Student: The target is a type VI secretion system VasI/EvfG family protein from Halomonas.

Target sequence: MKTNQTRLLAILTLLPTMALAQGAPTGSQWQTEEHHDEELDLHFVVLETHAVGLAVPTVVFRCFEDTTVAYFDLFDQDESNTYEYEAITVALDDAAPQTIDMQPIDDGHALGFWQDDEAIPFIQGLFGAQTLRLNATPVDGTPIELEFNIEGIEERVKSVRETCGW

Starting minibinder: MKRFEINFDYGNPGSKRDRYRELLANLRELRKFFRENGGELDEEERKYYKRQLHRLRRILFDLIRLIRKER

The two are predicted to dock like this:
Amino acid sequence: MKTNQTRLLAILTLLPTMALAQGAPTGSQWQTEEHHDEELDLHFVVLETHAVGLAVPTVVFRCFEDTTVAYFDLFDQDESNTYEYEAITVALDDAAPQTIDMQPIDDGHALGFWQDDEAIPFIQGLFGAQTLRLNATPVDGTPIELEFNIEGIEERVKSVRETCGW
Amino acid sequence: MKRFEINFDYGNPGSKRDRYRELLANLRELRKFFRENGGELDEEERKYYKRQLHRLRRILFDLIRLIRKER
Repeated sequence: MKTNQTRLLAILTLLPTMALAQGAPTGSQWQTEEHHDEELDLHFVVLETHAVGLAVPTVVFRCFEDTTVAYFDLFDQDESNTYEYEAITVALDDAAPQTIDMQPIDDGHALGFWQDDEAIPFIQGLFGAQTLRLNATPVDGTPIELEFNIEGIEERVKSVRETCGW
Repeated sequence: MKRFEINFDYGNPGSKRDRYRELLANLRELRKFFRENGGELDEEERKYYKRQLHRLRRILFDLIRLIRKER
């Protein structure tokens, strides 16, 4: 072990700012972005879709640096100054909600599975479903209730799978 | 509990590409450390290093976004 613990600055963990477009479409609208930059030794694939009827909240599946993650980007939904959640559940189609152990990032604007061994099984569990409903309750904020149209995720996620080798 | 120290420095606009390369090297070293030593870490240590891996990837991805805006 070479050096002591790295200081974490609040600005280092600030939420990514999504570009907001007026009047986001309703329903499933999958977007895939793939980027290569040989000078930076950079390759990523991002698959995402917006919550039904909303412009900003998304569910995101990403391959970057051999790591698959799955997360909800909640930028406009989390108005609390705390980044802890009491309960997080997801439900597929008409199935009963299931509690999931997604982790917030330090700034609280995303909930996710941030390692392969959690993200990949979660994504595979979505195959064949048409809707994904998120319910998340911040410890000191308004409950978040979102629905995502995930129809076609098995085909759409192939670019993420192929890039991360699963 | 052993620790791998990580230097986070995000938001330096004058050297974003150099900073990206430095942070990427740190990420890859941390992944190697975790792969080679993960079996010897207790549950709290593994959770700590998984969280640091996540933070590094997030900072790198945010930095990628900033670099692309400069073009």

Tutor: All structures and outcomes here are model predictions, untested by experiment.

Student: What do you predict Y48H/F61H/R65Q does to target engagement?

Tutor: Probably weaker engagement. The binder's Phe61 lies against target Phe44, Val46, Arg62 and Phe64. In a shifted pose, His61 hydrogen-bonds to Arg62 but leaves the others for Tyr71, Ile105 and Trp114. Binder Gln65 gains a hydrogen bond to Tyr71, while position 48 makes no lasting contact. Vacating the hydrophobic patch may be the cost.

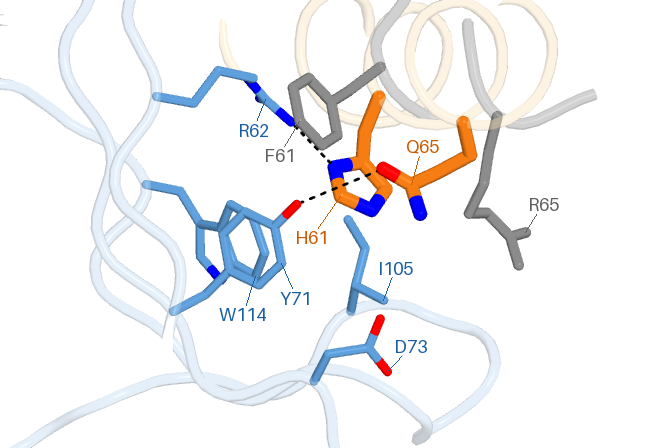
F61H/R65Q, with old side chains gray, new ones orange, and target residues including Arg62, Tyr71 and Trp114 blue. The close-ups each come from a single predicted structure, whose polar contacts are dashed; the text counts only contacts that most of the models share.

Student: Does F8V/Y10F/R28K bind more tightly than the baseline, our starting design?

Tutor: No, predicted binding is far weaker, with no reliable placement. Binder loop positions 8 and 10 have no steady target contact in the baseline, whereas Arg28 forms salt bridges with target Asp41 and Glu65. Lysine may span those acids less well, though the loop substitutions could also matter.

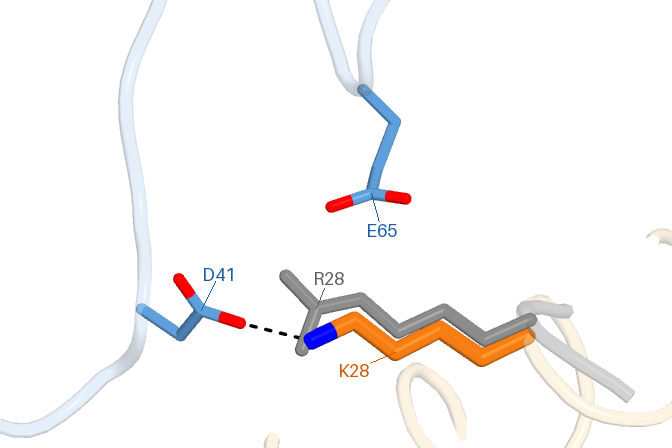
R28K beside target Asp41 and Glu65.

Student: Does Y10I/Y20D/Q52S improve complementarity?

Tutor: No, modelled binding worsens. The binder's Tyr20 rests against target Leu40, a contact that Asp20 loses as the pose shifts. Positions 10 and 52 stay off the interface. A short, charged side chain plausibly makes a poor cover for leucine.

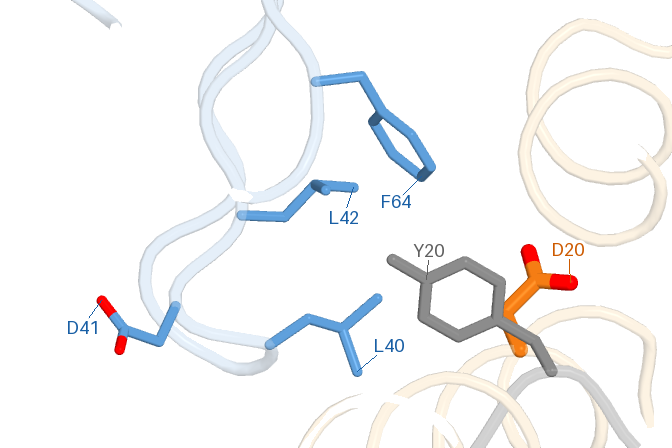
Y20D near target Leu40, Leu42 and Phe64.

Student: Will the target be bound less tightly after Y20E/R31K/F33K?

Tutor: Yes, much less tightly by prediction. Binder Arg31 pairs with target Glu65 and Asp66 and hydrogen-bonds to the Glu65 backbone; Lys31 keeps only the Glu65 salt bridge. Glu20 still touches target Leu40, and position 33 makes no lasting contact. The shifted pose also breaks binder Arg28's pairing with Asp41, so blame is hard to assign.

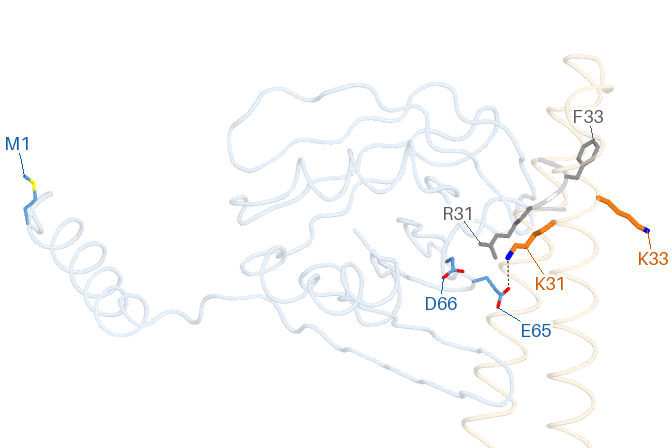
R31K/F33K with target Glu65 and Asp66.

Student: Imagine the baseline with R21A/R31E/F61Y. How would affinity compare?

Tutor: Expected affinity is far lower, and the model cannot settle on a complex. Binder Arg21 only grazes the target, but Glu31 puts negative charge where arginine meets target Glu65 and Asp66. Tyr61 adds a hydroxyl at a largely hydrophobic patch. Either could hurt.

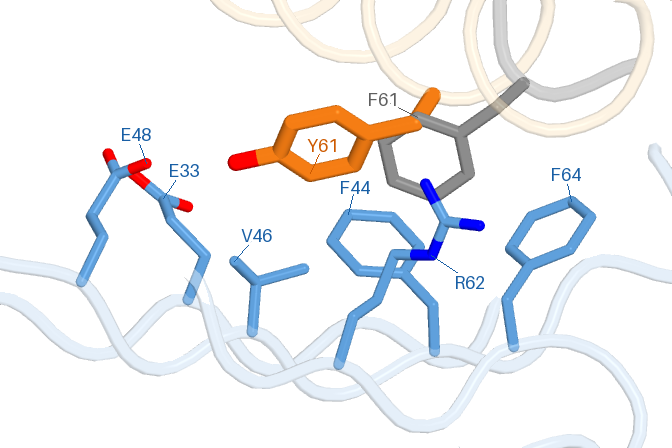
F61Y among target Phe44, Val46, Arg62 and Phe64.

Student: Tell me if R28F/R31Y/R57E compromises binding.

Tutor: Yes, severely in the prediction, leaving no dependable pose. Aromatics cannot replace the salt bridges of binder Arg28 and Arg31. Binder Arg57, despite sitting near the target's positive Arg62, touches Phe64 and Thr67 and hydrogen-bonds to the Trp114 backbone. Losing all these arginines from an acidic target's interface probably costs too much.

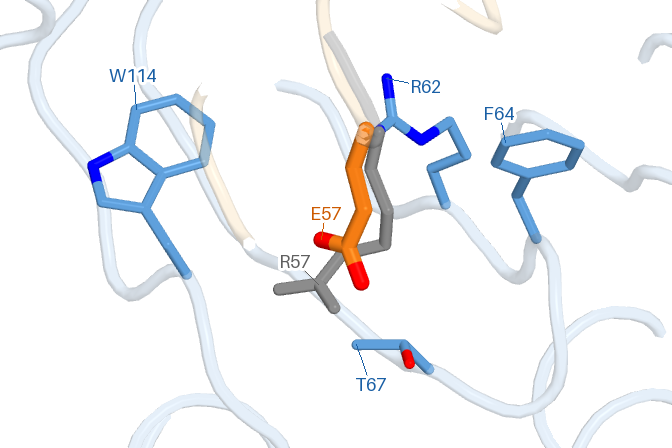
R57E with target Arg62, Phe64, Thr67 and Trp114.

Student: What consequence would you expect from D9S/R28K/R68V?

Tutor: Probably much weaker engagement, with a shifted pose. Binder Lys28 holds target Asp41 but loses Glu65. Val68 keeps arginine's contact with target His35 but drops the Glu33 salt bridge, and position 9 stays clear. Both rounds containing R28K fare badly, hinting that arginine's broader charged group matters.

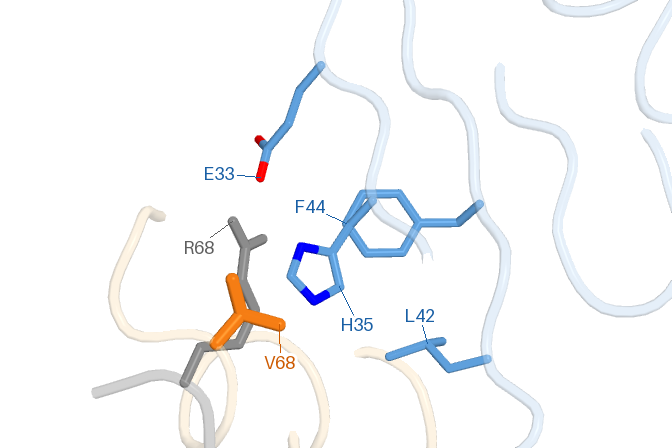
R68V near target Glu33 and His35.

Student: Is R3Y/Y20W/D62L a tighter binder than the baseline?

Tutor: No, computed binding is far weaker, and its placement is uncertain. Of these binder positions, only Tyr20 steadily touches the target, at Leu40. Tryptophan might be too bulky there, but the contacts leave the result unexplained.

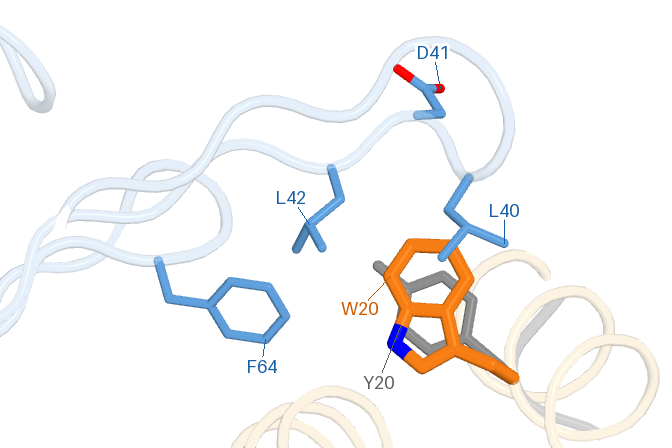
Y20W beside target Leu40, Leu42 and Phe64.

Student: Does L24H/R58Q/I64A make for a better fit?

Tutor: Yes, predicted binding improves, making this the new baseline. Binder Leu24 merely touches target Glu65; His24 hydrogen-bonds to it and contacts Asp41. Gln58 gives up arginine's salt bridge with target Asp107, keeps Ile105 and hydrogen-bonds to Arg62. Ala64 retains target Leu42 and Phe64 and adds Phe44. The pose shifts, bringing binder Tyr20 onto Leu42 and Phe64, though Arg28 loses Glu65. A smaller residue at 64 may let the helices settle closer, but no substitution is tested alone.

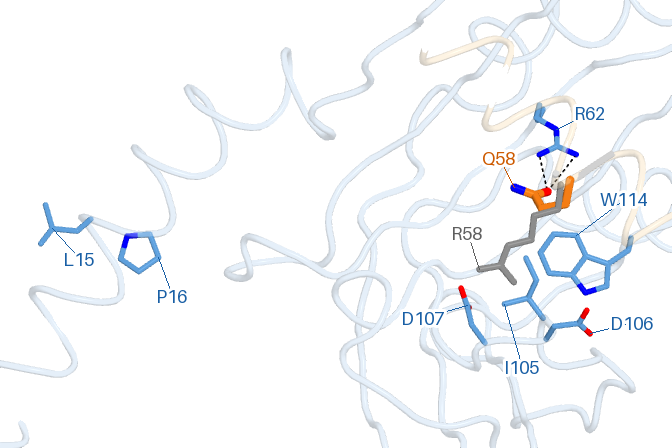
R58Q with target Arg62, Ile105 and Asp107.

Student: Would R51I/F61H/A64L loosen the hold on the target?

Tutor: Yes, the hold is predicted to be far looser, with no trustworthy pose. Binder Ile51 cannot keep arginine's salt bridge with target Asp106. His61 and Leu64 bring polarity and bulk, respectively, to where the binder meets target Phe44 and Phe64, which may spoil the fit.

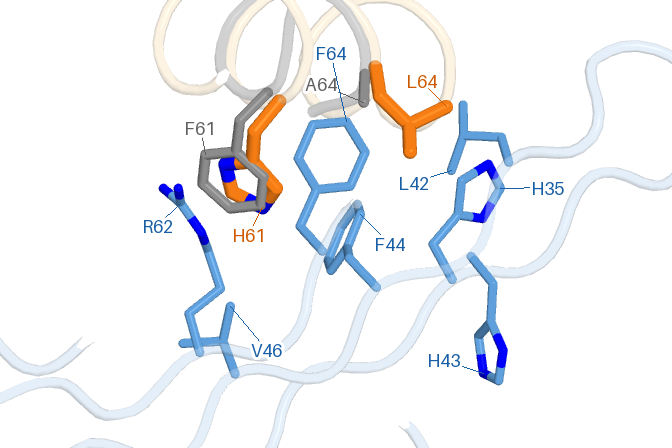
F61H/A64L near target Leu42, Phe44 and Phe64.

Student: Suppose the baseline carries R21H/L27M/F61N. How does affinity compare?

Tutor: Modelled affinity is far lower, and no convincing complex emerges. In the baseline, binder Arg21 touches target Leu40 and Leu27 touches Glu65. My main suspect is Asn61, small and polar where phenylalanine covers a hydrophobic surface.

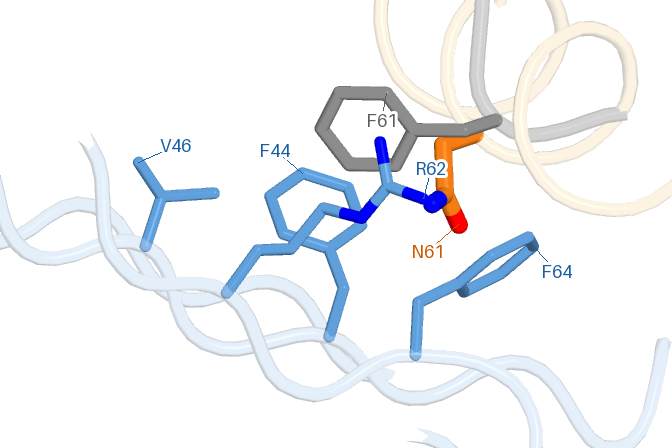
F61N with target Phe44, Val46 and Phe64.

Student: Is binding compromised by R17K/R21M/F61Y?

Tutor: Yes, predicted binding suffers greatly, and the docking is unresolved. Binder Arg17 pairs with target Asp37 and Glu39 and, like Arg21, leans against Leu40. Lysine and methionine may serve this acidic edge less well, while Tyr61 again puts a hydroxyl into the hydrophobic patch.

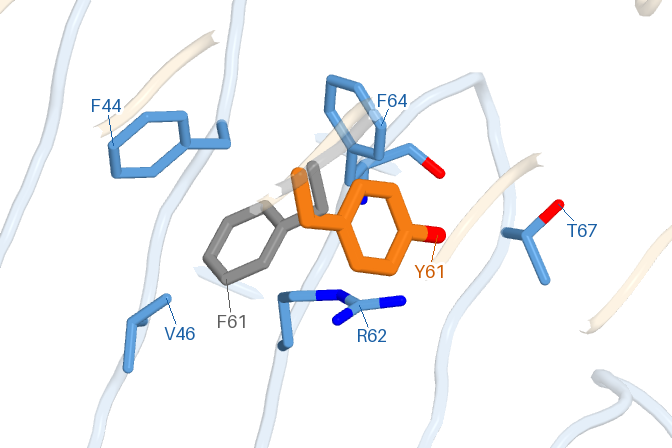
F61Y near target Phe44, Val46 and Thr67.

Student: Predict how R57N/L60K/F61Y affects engagement.

Tutor: Probably far weaker engagement. Binder Asn57 keeps target Phe64 but loses Glu65, Thr67 and the Trp114 backbone hydrogen bond. Tyr61 loses target Val46. Lys60 preserves leucine's Phe64 contact and forms a salt bridge with Glu65, but binder His24 stops hydrogen-bonding to that acid. The new charge pair apparently cannot offset the losses.

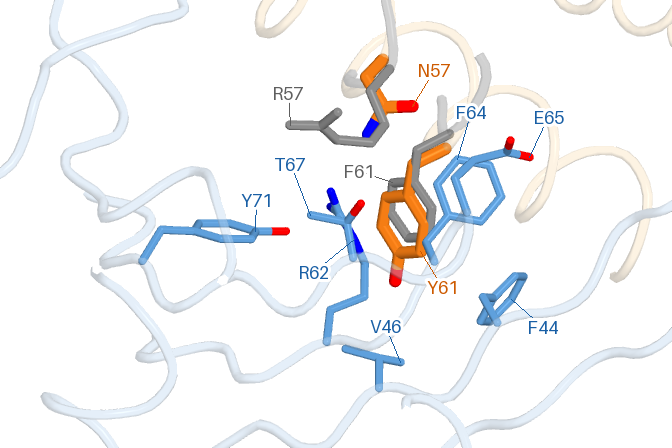
F61Y/R57N with target Val46, Phe64 and Thr67.

Student: Does R17K/R31P/A64R bind more tightly than the baseline?

Tutor: No, it is expected to bind far more weakly, without a credible pose. Binder Pro31 removes arginine's bonds to target Glu65 and likely distorts the first helix. Arg64 forces a long, charged group toward target Leu42, Phe44 and Phe64, and Lys17 may weaken the pairing with Asp37 and Glu39.

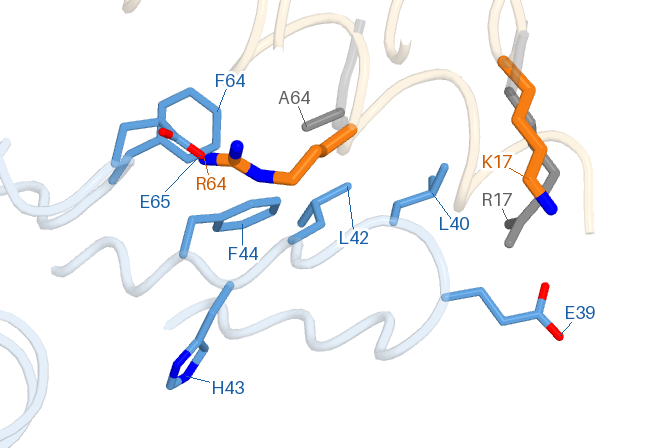
A64R/R17K with target Glu39, Leu42, Phe44 and Phe64.

Student: Is complementarity improved by R51N/R57S/L60Y?

Tutor: No, computed binding worsens, and the binder docks differently. Its Asn51 loses the salt bridge to target Asp106. Ser57 moves from around target Phe64 and Trp114 to Leu42 and Phe44, while Tyr60 leaves Phe64 and Glu65 for Leu40 and Leu42. This suggests Arg57, Leu60 or both help set the binder's position.

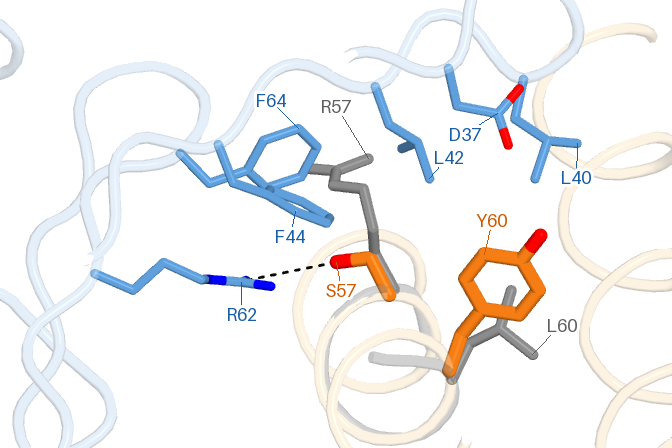
R57S/L60Y with target Leu40, Leu42, Phe44 and Phe64.

Student: Will the target be held less tightly after R17F/L60T/R68K?

Tutor: Yes, far less tightly in the model, which finds no firm placement. Binder Phe17 cannot form salt bridges with target Asp37 and Glu39, and Thr60 offers Phe64 less hydrophobic surface than leucine. Lys68 retains the charge that pairs with target Glu33, so it seems less suspect.

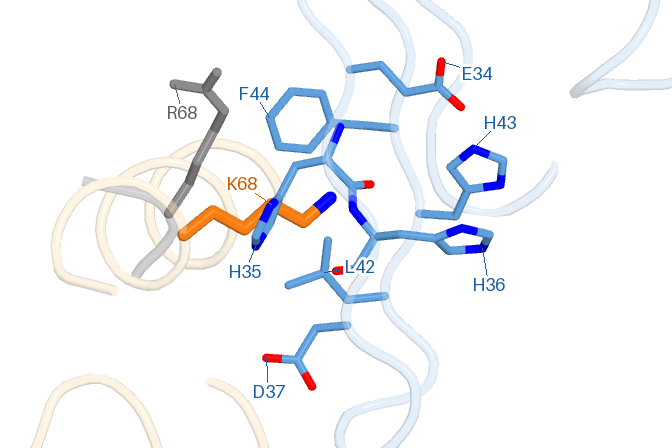
R68K near target His35, Asp37 and Phe44.

Student: Picture the baseline with R31H/Q58F/R68S. Where does affinity stand?

Tutor: Predicted affinity is roughly unchanged, so the baseline stays. Binder His31 loses target Glu65, and Ser68 loses Glu33 while touching His35 and Phe44. Phe58 trades the hydrogen bond to target Arg62 for broad contact with Tyr71, Ile105, Asp106, Ala110 and Trp114. Those gains may balance the losses, and evidently neither replaced arginine is indispensable.

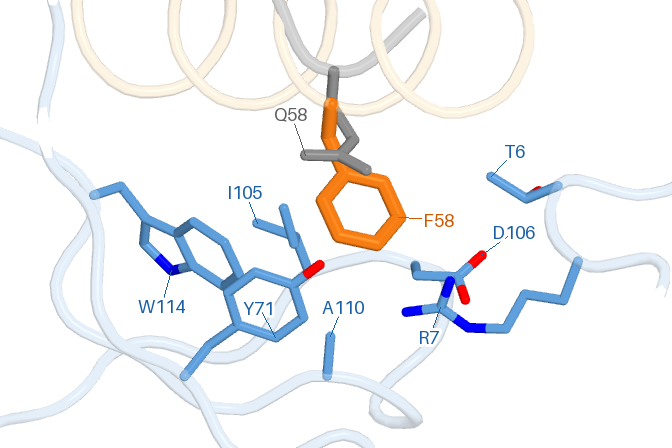
Q58F among target Tyr71, Ile105, Ala110 and Trp114.

Student: Tell me whether L27F/K50R/H54A compromises binding.

Tutor: It doesn't; predicted binding strengthens, and these substitutions are kept. Binder Arg50 preserves lysine's contact with target Gln115, adding a backbone hydrogen bond there and a salt bridge to Asp117. Ala54 releases target Ile105 but stays against Trp114, and Phe27, like leucine, touches Glu65. Binder Arg28 regains Glu65 and Arg65 pairs with target Glu48, although the salt bridges to Asp106 disappear. The smaller alanine may help Arg50 approach, but the credit cannot be divided.

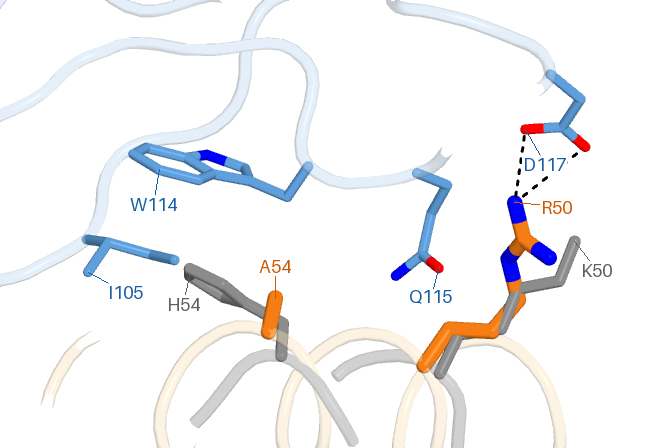
K50R/H54A with target Trp114, Gln115 and Asp117.

Student: Which design is best overall?

Tutor: The one combining L24H/R58Q/I64A with L27F/K50R/H54A. It is predicted to bind far better than the start, with a confidently modelled interface.

Final sequence: MKRFEINFDYGNPGSKRDRYRELHANFRELRKFFRENGGELDEEERKYYRRQLARLRQILFDLARLIRKER

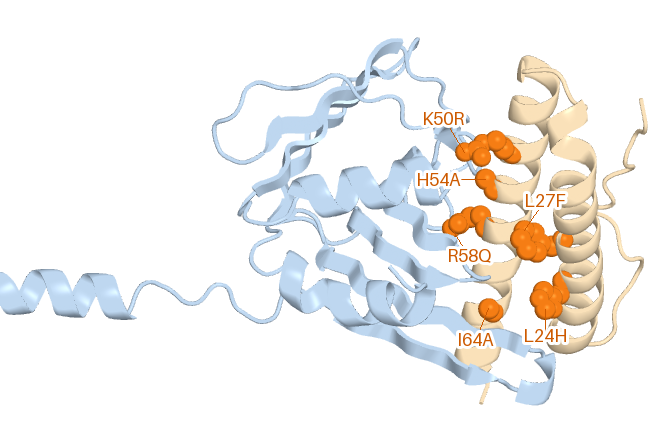
The final complex, with the target pale blue, the binder pale orange and side chains differing from the start as orange spheres.

Student: What does this target want from a binder?

Tutor: The predictions favor a hydrophobic center ringed by positive charge, though substitutions always come in groups, so individual preferences are inferences. At the center, binder Phe61 covers target Phe44, Val46 and Phe64, supported by Leu60 and Tyr20. Small alanines suit binder positions 64 and 54, facing the target's Leu42 and Trp114 respectively.

Around this, binder arginines at 17, 21, 28 and 50 meet target Asp37, Glu39, Asp41, Glu65 and Asp117. Binder His24 hydrogen-bonds to Glu65, and Arg57 to the Trp114 backbone. There is more latitude at binder positions 31 and 68, and 58 accommodates glutamine or phenylalanine.

The predictions argue against histidine, asparagine or even tyrosine at binder position 61, leucine or arginine at 64, acids at 20, 31 or 57, and assuming that lysine can stand in for arginine at 17 or 28.